Client: The target is a cupin type-2 domain-containing protein from an unclassified Sphingopyxis, and the binder is a 94-residue minibinder. How does the starting design sit?
Target sequence: MEKTALTWTDDVSDPLFGIWRFVDPAANVIEIGTGRFAAGQKMPETGNSQHPLREISIILEGEIETKSGGKTERLRAGDIVTIPPHQIQNSRFVADTKLVYIFFGHRRCREDEDS
Starting binder sequence: SLFDLFNFLLNFNFDPYFYYLFGQLEEEFSEYGEEGLDPDDLEEFEEEARRLLEEMDAAYDANDIEAQNRLRKQLRRAFRRFIRKYRERVRRQQ

Backbone model:
Amino acid sequence: MEKTALTWTDDVSDPLFGIWRFVDPAANVIEIGTGRFAAGQKMPETGNSQHPLREISIILEGEIETKSGGKTERLRAGDIVTIPPHQIQNSRFVADTKLVYIFFGHRRCREDEDS
Amino acid sequence: SLFDLFNFLLNFNFDPYFYYLFGQLEEEFSEYGEEGLDPDDLEEFEEEARRLLEEMDAAYDANDIEAQNRLRKQLRRAFRRFIRKYRERVRRQQ
Repeated sequence: MEKTALTWTDDVSDPLFGIWRFVDPAANVIEIGTGRFAAGQKMPETGNSQHPLREISIILEGEIETKSGGKTERLRAGDIVTIPPHQIQNSRFVADTKLVYIFFGHRRCREDEDS
Repeated sequence: SLFDLFNFLLNFNFDPYFYYLFGQLEEEFSEYGEEGLDPDDLEEFEEEARRLLEEMDAAYDANDIEAQNRLRKQLRRAFRRFIRKYRERVRRQQ
């Protein structure tokens, strides 16, 4: 059994801080970490993003407007959101926000992709 | 090339922050293409990124959370320096 406390970035321009990362033999990965954002911040700053891992985010403080999968949600302290692999998303932080994130799924190998 | 850079960052970088940073950049690369791309700047970034990713894999295997985050921060800063140079070159060519 291991215990640690949440640690937060000291620089919102670098808002994510990884805490634990585990990989199993099948190259499945899970990472838990924190995010700290300032009111008015956007992620990404422009356009949209997506990632191959499923995201679960737990909002501890603040408020976020998130657009993903054709839906818009307002997320507040106590909310939990999940974003499936490859789903296009963007977020605007309405208030100073602290969250816990979990990313999990199959670790993408470094195999080259044809152009 | 920009395509090779995108594949490198998307397929080999586990850092979740890069997926958000990449979304921001995709619009710029689509609009300006390779006009801002200097082979020396790209090589400099790729060499530093490769080194940092190797160190990150080692820190990851050792469960060294402090080292992982320090190296992620270094990689993010290296990428931002490259992007700043890219943007400056695009401006000078306009």

Consultant: Nothing here comes from a lab: the structures are modelled, and each effect is called from how a structure prediction model scores the interface. In the starting model, helix 2 of the binder lies along target residues M43 to P52, with Y17, Y19, Y20 and Q24 making the contacts. Helix 4 runs beside target strand residues F17 to I19 through I65 and N69, while its arginines R72 and R76 pair with target acids E31 and D14. Helix 1 and the loop after it place N11, F12 and F14 near the target's arginines.

Client: Round one is F12Y/R76Y. In helix 1, F12 rests against target R110. In helix 4, R76 forms a salt bridge with target D14 and hydrogen-bonds to the backbone of target L16. What happens?

Consultant: The double mutant is predicted to bind worse, so the starting design stays the current lead. Y12 only grazes target R107, and Y76 keeps just a faint contact with D14. Losing a positive charge opposite an acid probably hurts, though the two mutations can't be separated.

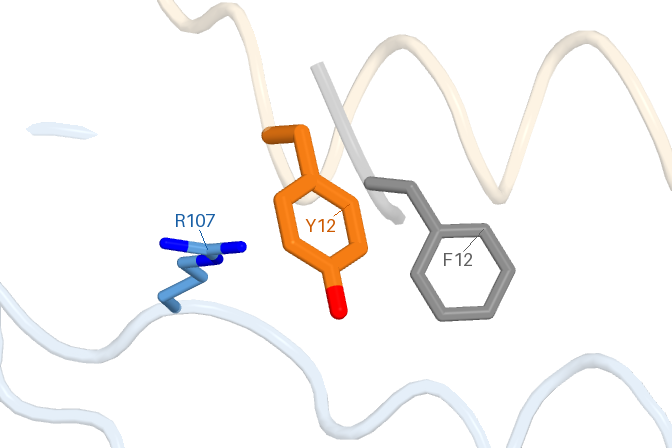
F12Y, with the old side chain in gray, the new one in orange and target residue R107 in blue. The close-ups each come from a single predicted structure, whose polar contacts are dashed; a bond that most other predictions lack is treated as absent in the text.

Client: Round two is F14Q/G23P. F14, in the loop before helix 2, lies against target R21, V29, E31 and L53. G23, in helix 2, makes slight contact with target N48.

Consultant: This pair is predicted to bind better and becomes the current lead. Q14 touches only R21, and lightly, while P23 now rests on target S49. A polar side chain may suit the charged surroundings of R21 and E31 better than phenylalanine does, but G23P could equally be responsible.

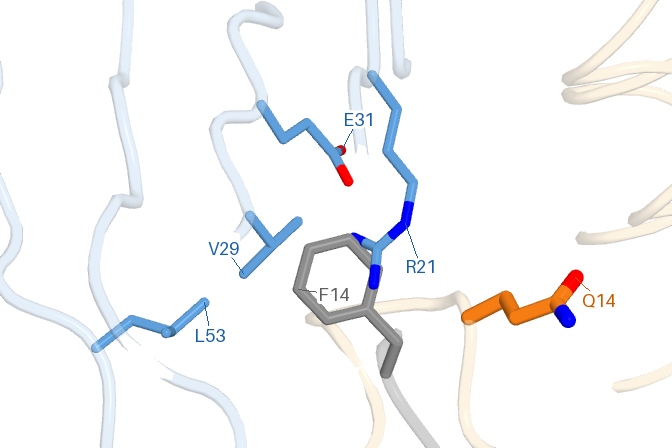
F14Q beside target residues R21, V29, E31 and L53.

Client: Round three is F8W/P23A. F8, in helix 1, has no lasting contact with the target, and P23 sits on target S49.

Consultant: Again the prediction is better binding, and the double mutant is carried forward. W8 still contacts nothing on the target. A23 reaches both P44 and S49, and elsewhere Q14 gains a hydrogen bond to target R21 and Y20 one to target H51. Alanine's small size may let helix 2 settle closely here, though F8W isn't ruled out as the cause.

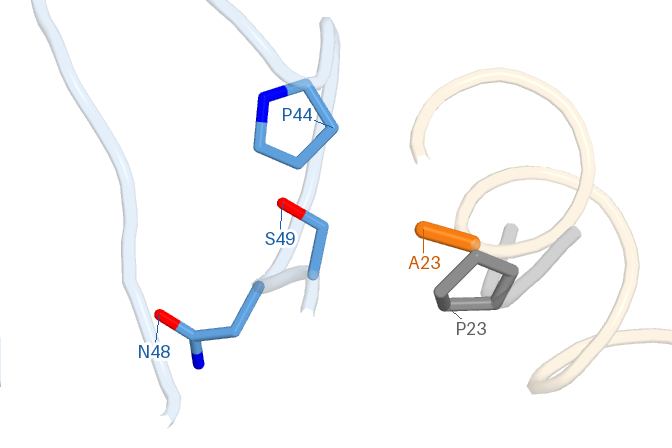
P23A beside target residues P44, N48 and S49.

Client: Round four is D4P/I65Q. D4, in helix 1, is clear of the target. I65, in helix 4, contacts target F17 and I19.

Consultant: Predicted binding is about the same, so the current lead stays. P4 is also clear of the target. Q65 keeps both contacts and adds a hydrogen bond to the backbone of I19, which perhaps offsets the loss of a greasy side chain.

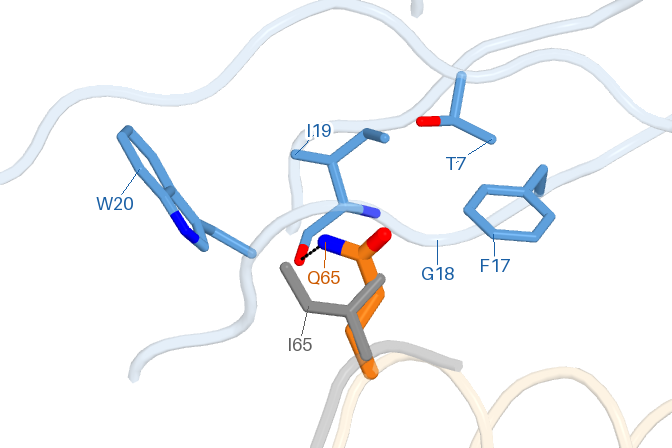
I65Q beside target residues T7, F17, G18, I19 and W20.

Client: Round five is D15A/D57E. Neither D15, in the loop before helix 2, nor D57, in helix 3, holds a steady contact with the target.

Consultant: Yet the pair is predicted to bind far worse, and the current lead is kept. E57 actually gains a salt bridge with target R107, and A15 brushes E31. Meanwhile Q14 loses its contact with R21, and Y20 its hydrogen bond to H51. Why such quiet positions should matter this much, the contacts don't say.

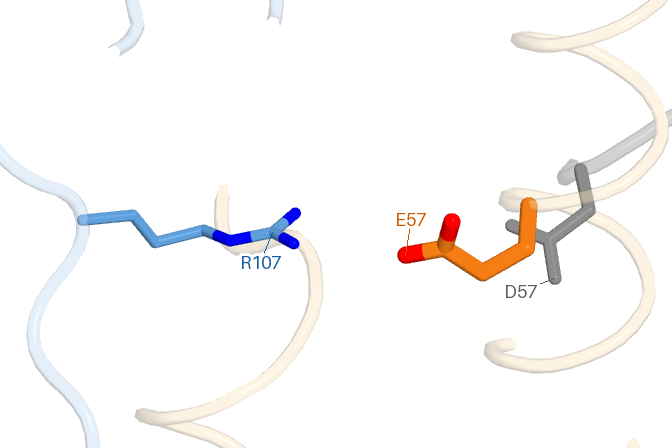
D57E beside target residue R107.

Client: Round six is L5F/R72H. L5, in helix 1, is away from the target. R72, in helix 4, forms a salt bridge with target E31, although it also lies near the like-charged R21.

Consultant: It is predicted to bind worse, and the lead doesn't change. F5 makes no contact, and H72 merely grazes R21. The lost salt bridge with E31 is the likeliest reason, even though Y20 picks up a hydrogen bond to target Q89.

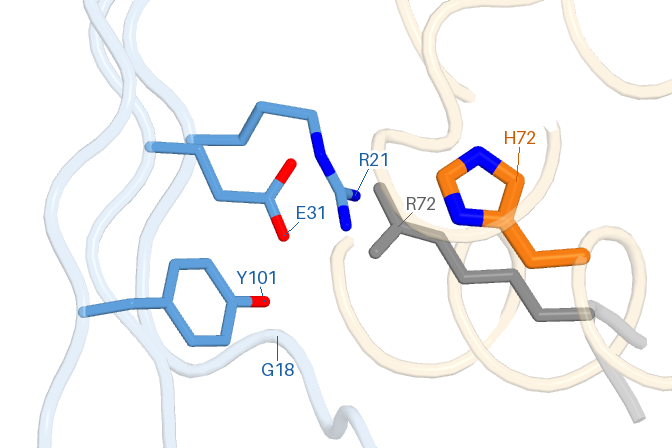
R72H beside target residues G18, R21, E31 and Y101.

Client: Round seven is Q24T/I65Q. Q24, in helix 2, packs against target E45 and hydrogen-bonds to it. I65 again contacts target F17 and I19.

Consultant: No real difference is predicted in binding, so the current lead stands. T24 makes only light contact with P44, E45 and T46. Q65 stays on I19, with a hydrogen bond to its backbone, but leaves F17. Small losses and gains seem to cancel out, including a new hydrogen bond from Q14 to target R107.

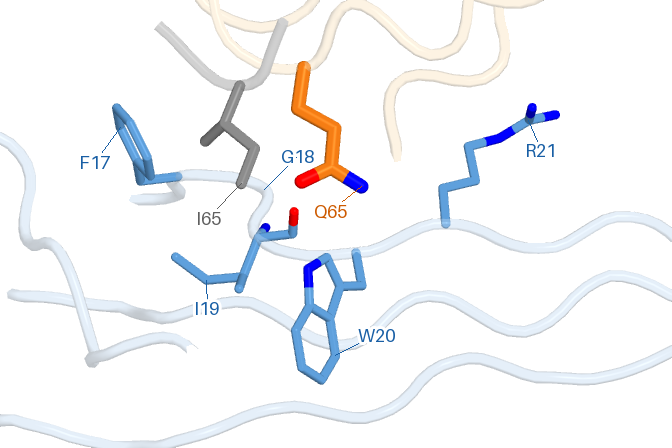
I65Q beside target residues F17, G18, I19, W20 and R21.

Client: Round eight is Q14Y/P16A. Q14 contacts target R21 and R107 and hydrogen-bonds to R21. P16, at the start of helix 2, touches target E31 and F103.

Consultant: The prediction is far worse binding, and the mutations are dropped. Y14 still lies on both arginines but without the hydrogen bond, and A16 keeps F103 while losing E31. The smaller alanine probably leaves less contact, but the round doesn't show which mutation costs more.

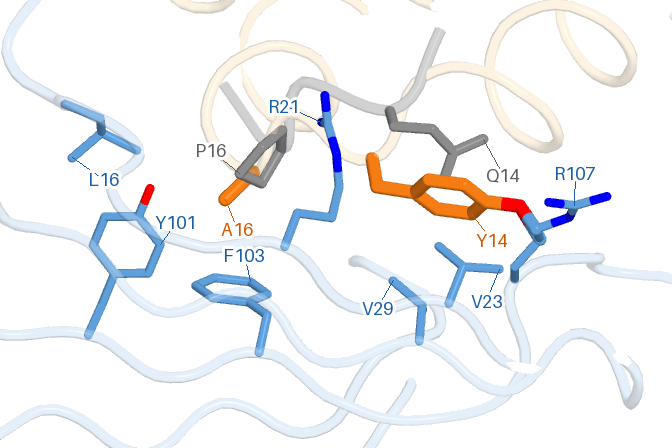
Q14Y and P16A beside target residues L16, R21, V23, V29, Y101, F103 and R107.

Client: Round nine is N11D/F12V/Q24T/E27S. In helix 1, N11 lightly touches target R108 and F12 lightly touches R110. In helix 2, Q24 packs on and hydrogen-bonds to target E45, while E27 has no steady contact.

Consultant: Together, these four are predicted to bind better, and they make the new current lead. D11 forms a salt bridge with R108, while V12 still only skims R110. T24 packs on E45 and hydrogen-bonds to its backbone, and S27 does the same with the backbone of target G47. An acid facing an arginine is a plausible gain, but credit can't be divided among the four.

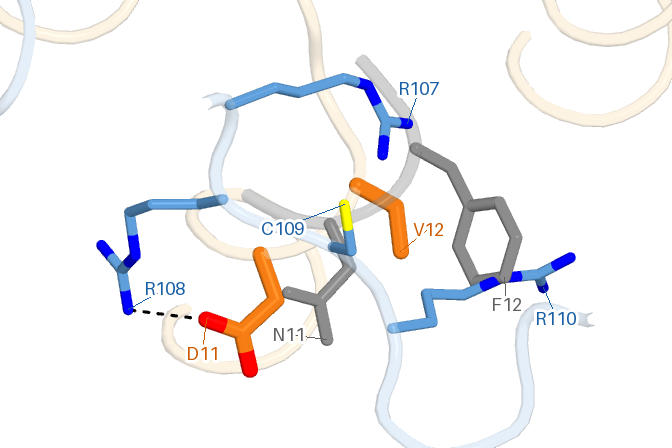
N11D and F12V beside target residues R107, R108, C109 and R110.

Client: Round ten is Y20M/A23H/T24A/S27H, all in helix 2. Y20 packs on target M43, P44, S49 and H51, with hydrogen bonds to H51 and E55. A23 sits on P44 and S49, T24 on E45, and S27 on T46 and the backbone of G47.

Consultant: This set is predicted to bind far worse, so the current lead remains. The binder shifts on the target. M20 keeps only M43, A24 just grazes T46, and H27 touches nothing. H23 does gain a hydrogen bond to the backbone of target Q50. Methionine and alanine can't replace the lost side-chain hydrogen bonds, which may be part of the cause.

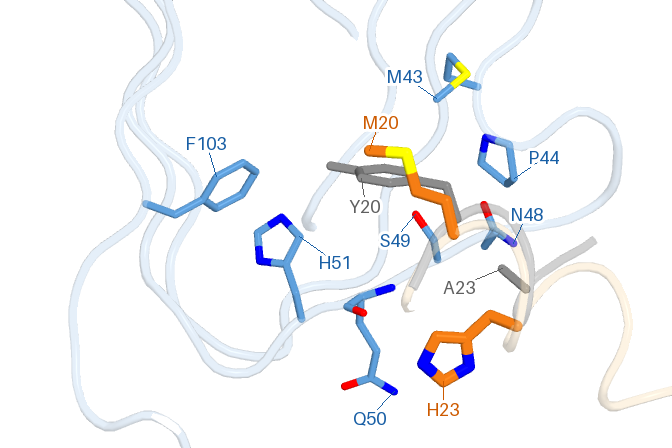
Y20M and A23H beside target residues M43, P44, N48, S49, Q50, H51 and F103.

Client: Round eleven is P16A/T24V. P16 now touches target E31, Y101 and F103. T24 contacts E45 and hydrogen-bonds to its backbone.

Consultant: Far worse binding is predicted, and neither mutation is kept. A16 holds on to F103 alone, and V24 only brushes P44 and E45. Valine's side chain can't hydrogen-bond and alanine is smaller than proline, so both may contribute. Q14 also loses its contact with R21.

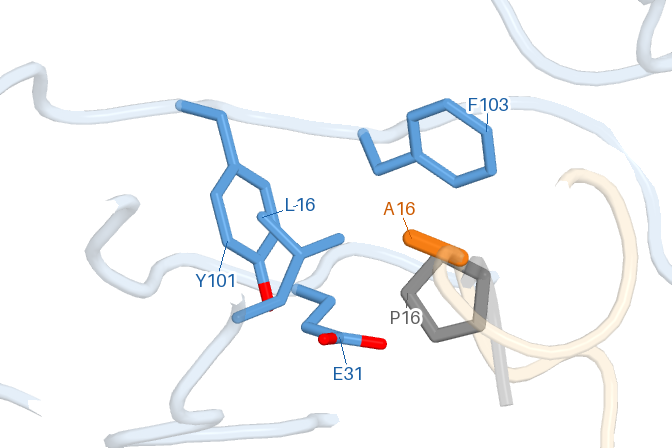
P16A beside target residues L16, E31, Y101 and F103.

Client: Round twelve is D15A/L37V/Y60E/I65Q. D15 and L37, both in loops, have no steady contact. Y60, in helix 3, lies on target R21, and I65 on target G18 and I19.

Consultant: The four together are predicted to bind far worse, leaving the lead as it was. On paper there are gains: E60 forms salt bridges with R21 and R107, and Q65 hydrogen-bonds to the backbone of R21. But Q14 lets go of R21, and Y20 loses its hydrogen bond to H51. The contacts alone don't explain so large a drop.

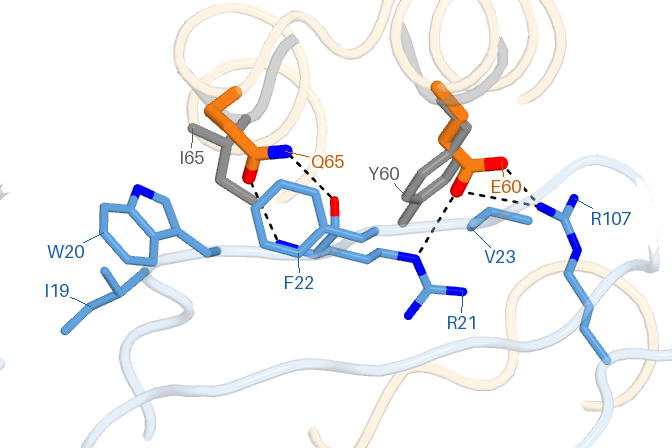
I65Q and Y60E beside target residues I19, W20, R21, F22, V23 and R107.

Client: Round thirteen is I65L/R72Q. I65 contacts target G18 and I19, and R72 holds its salt bridge with target E31.

Consultant: It's predicted to bind worse, and the current lead holds. L65 only skims I19, W20 and R21. Q72 hydrogen-bonds to R21 but, being uncharged, can't form the salt bridge with E31, which is a likely cost.

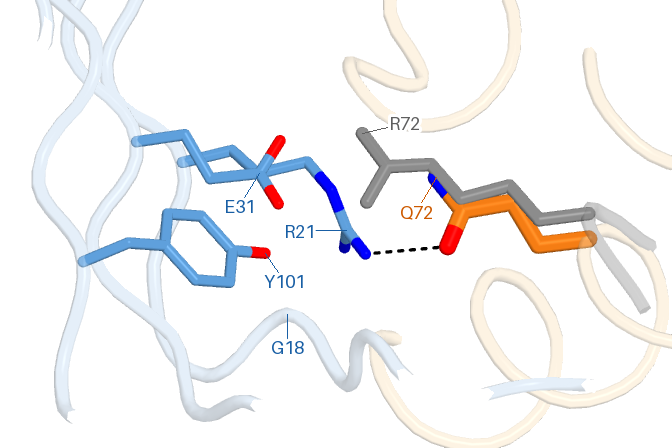
R72Q beside target residues G18, R21, E31 and Y101.

Client: Round fourteen is Y19N/Y20V. Y19 rests on target H51 and P52. Y20 packs on M43, P44, S49 and H51 and hydrogen-bonds to H51 and E55.

Consultant: Binding is predicted to be about the same, so the lead is unchanged. N19 trades its packing for a hydrogen bond to the backbone of target Q50, and V20 stays on M43 and P44. Keeping that greasy contact may be what makes valine tolerable.

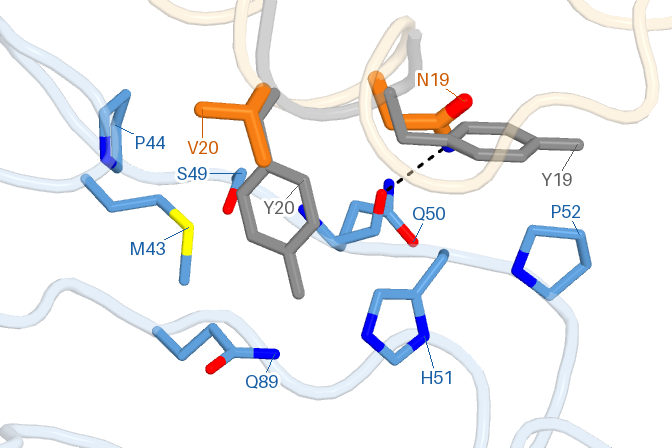
Y20V and Y19N beside target residues M43, P44, S49, Q50, H51, P52 and Q89.

Client: Round fifteen is T24Q/I65Q. T24 sits on target E45 with a hydrogen bond to its backbone, and I65 on target G18 and I19.

Consultant: This one is predicted to bind worse and isn't carried forward. Q24 still packs on and hydrogen-bonds to E45, but Q65 keeps only I19. S27 also loses its hydrogen bond to the backbone of G47. Less greasy contact at 65 may matter, though the pair hides each mutation's share.

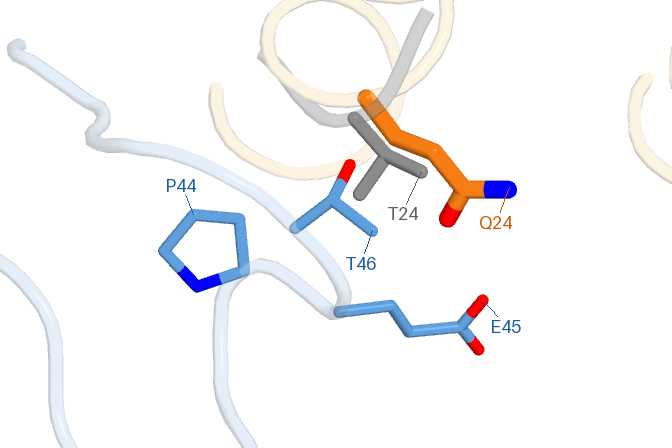
T24Q beside target residues P44, E45 and T46.

Client: Round sixteen is Y20R/I65K. Y20 has the same packing and hydrogen bonds as before, and I65 still contacts target G18 and I19.

Consultant: The model again predicts worse binding, so the mutations are set aside. R20 keeps M43, P44 and S49 and gains a salt bridge with E55. K65, however, only grazes R21, and two positive charges near each other are a likely penalty.

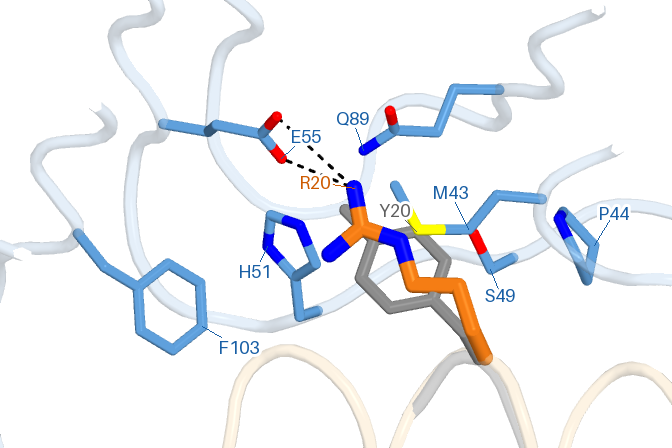
Y20R beside target residues M43, P44, S49, H51, E55, Q89 and F103.

Client: So which design comes out on top?

Consultant: The one from round nine, which is predicted to bind far better than the start. It carries F8W, N11D, F12V, F14Q, G23A, Q24T and E27S.
Final binder sequence: SLFDLFNWLLDVNQDPYFYYLFATLESEFSEYGEEGLDPDDLEEFEEEARRLLEEMDAAYDANDIEAQNRLRKQLRRAFRRFIRKYRERVRRQQ

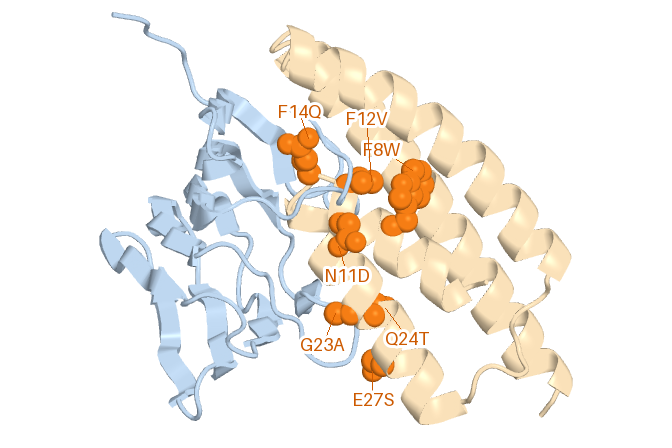
The whole final complex, with the target in pale blue, the binder in pale orange and the side chains that differ from the start as orange spheres.

Client: What does this target want from a binder?

Consultant: The predictions favor matching its charges first. Arginines at binder positions 72 and 76 face target E31 and D14, and every replacement tried there falls in a losing pair. An acid at 11 suits target R108.

Along helix 2, they favor proline at 16, since alanine appears only in far worse pairs. They also favor a small residue at 23, and threonine at 24 and serine at 27 beside target E45 to G47. At 20, tyrosine is the safe choice: valine is tolerated, while methionine and arginine appear only in losing sets.

Glutamine at 14 looks better than phenylalanine or tyrosine next to target R21. Isoleucine is the steady option at 65, where glutamine ranges from neutral to part of a far worse set, and leucine and lysine both come with losses.

What to avoid is giving up charge partners, putting a positive charge at 65, or crowding position 23. Leave D15 alone too: both sets containing D15A are far worse, for reasons the contacts don't show. Most of these mutations were tried in company, so each lesson is a lean rather than a proof.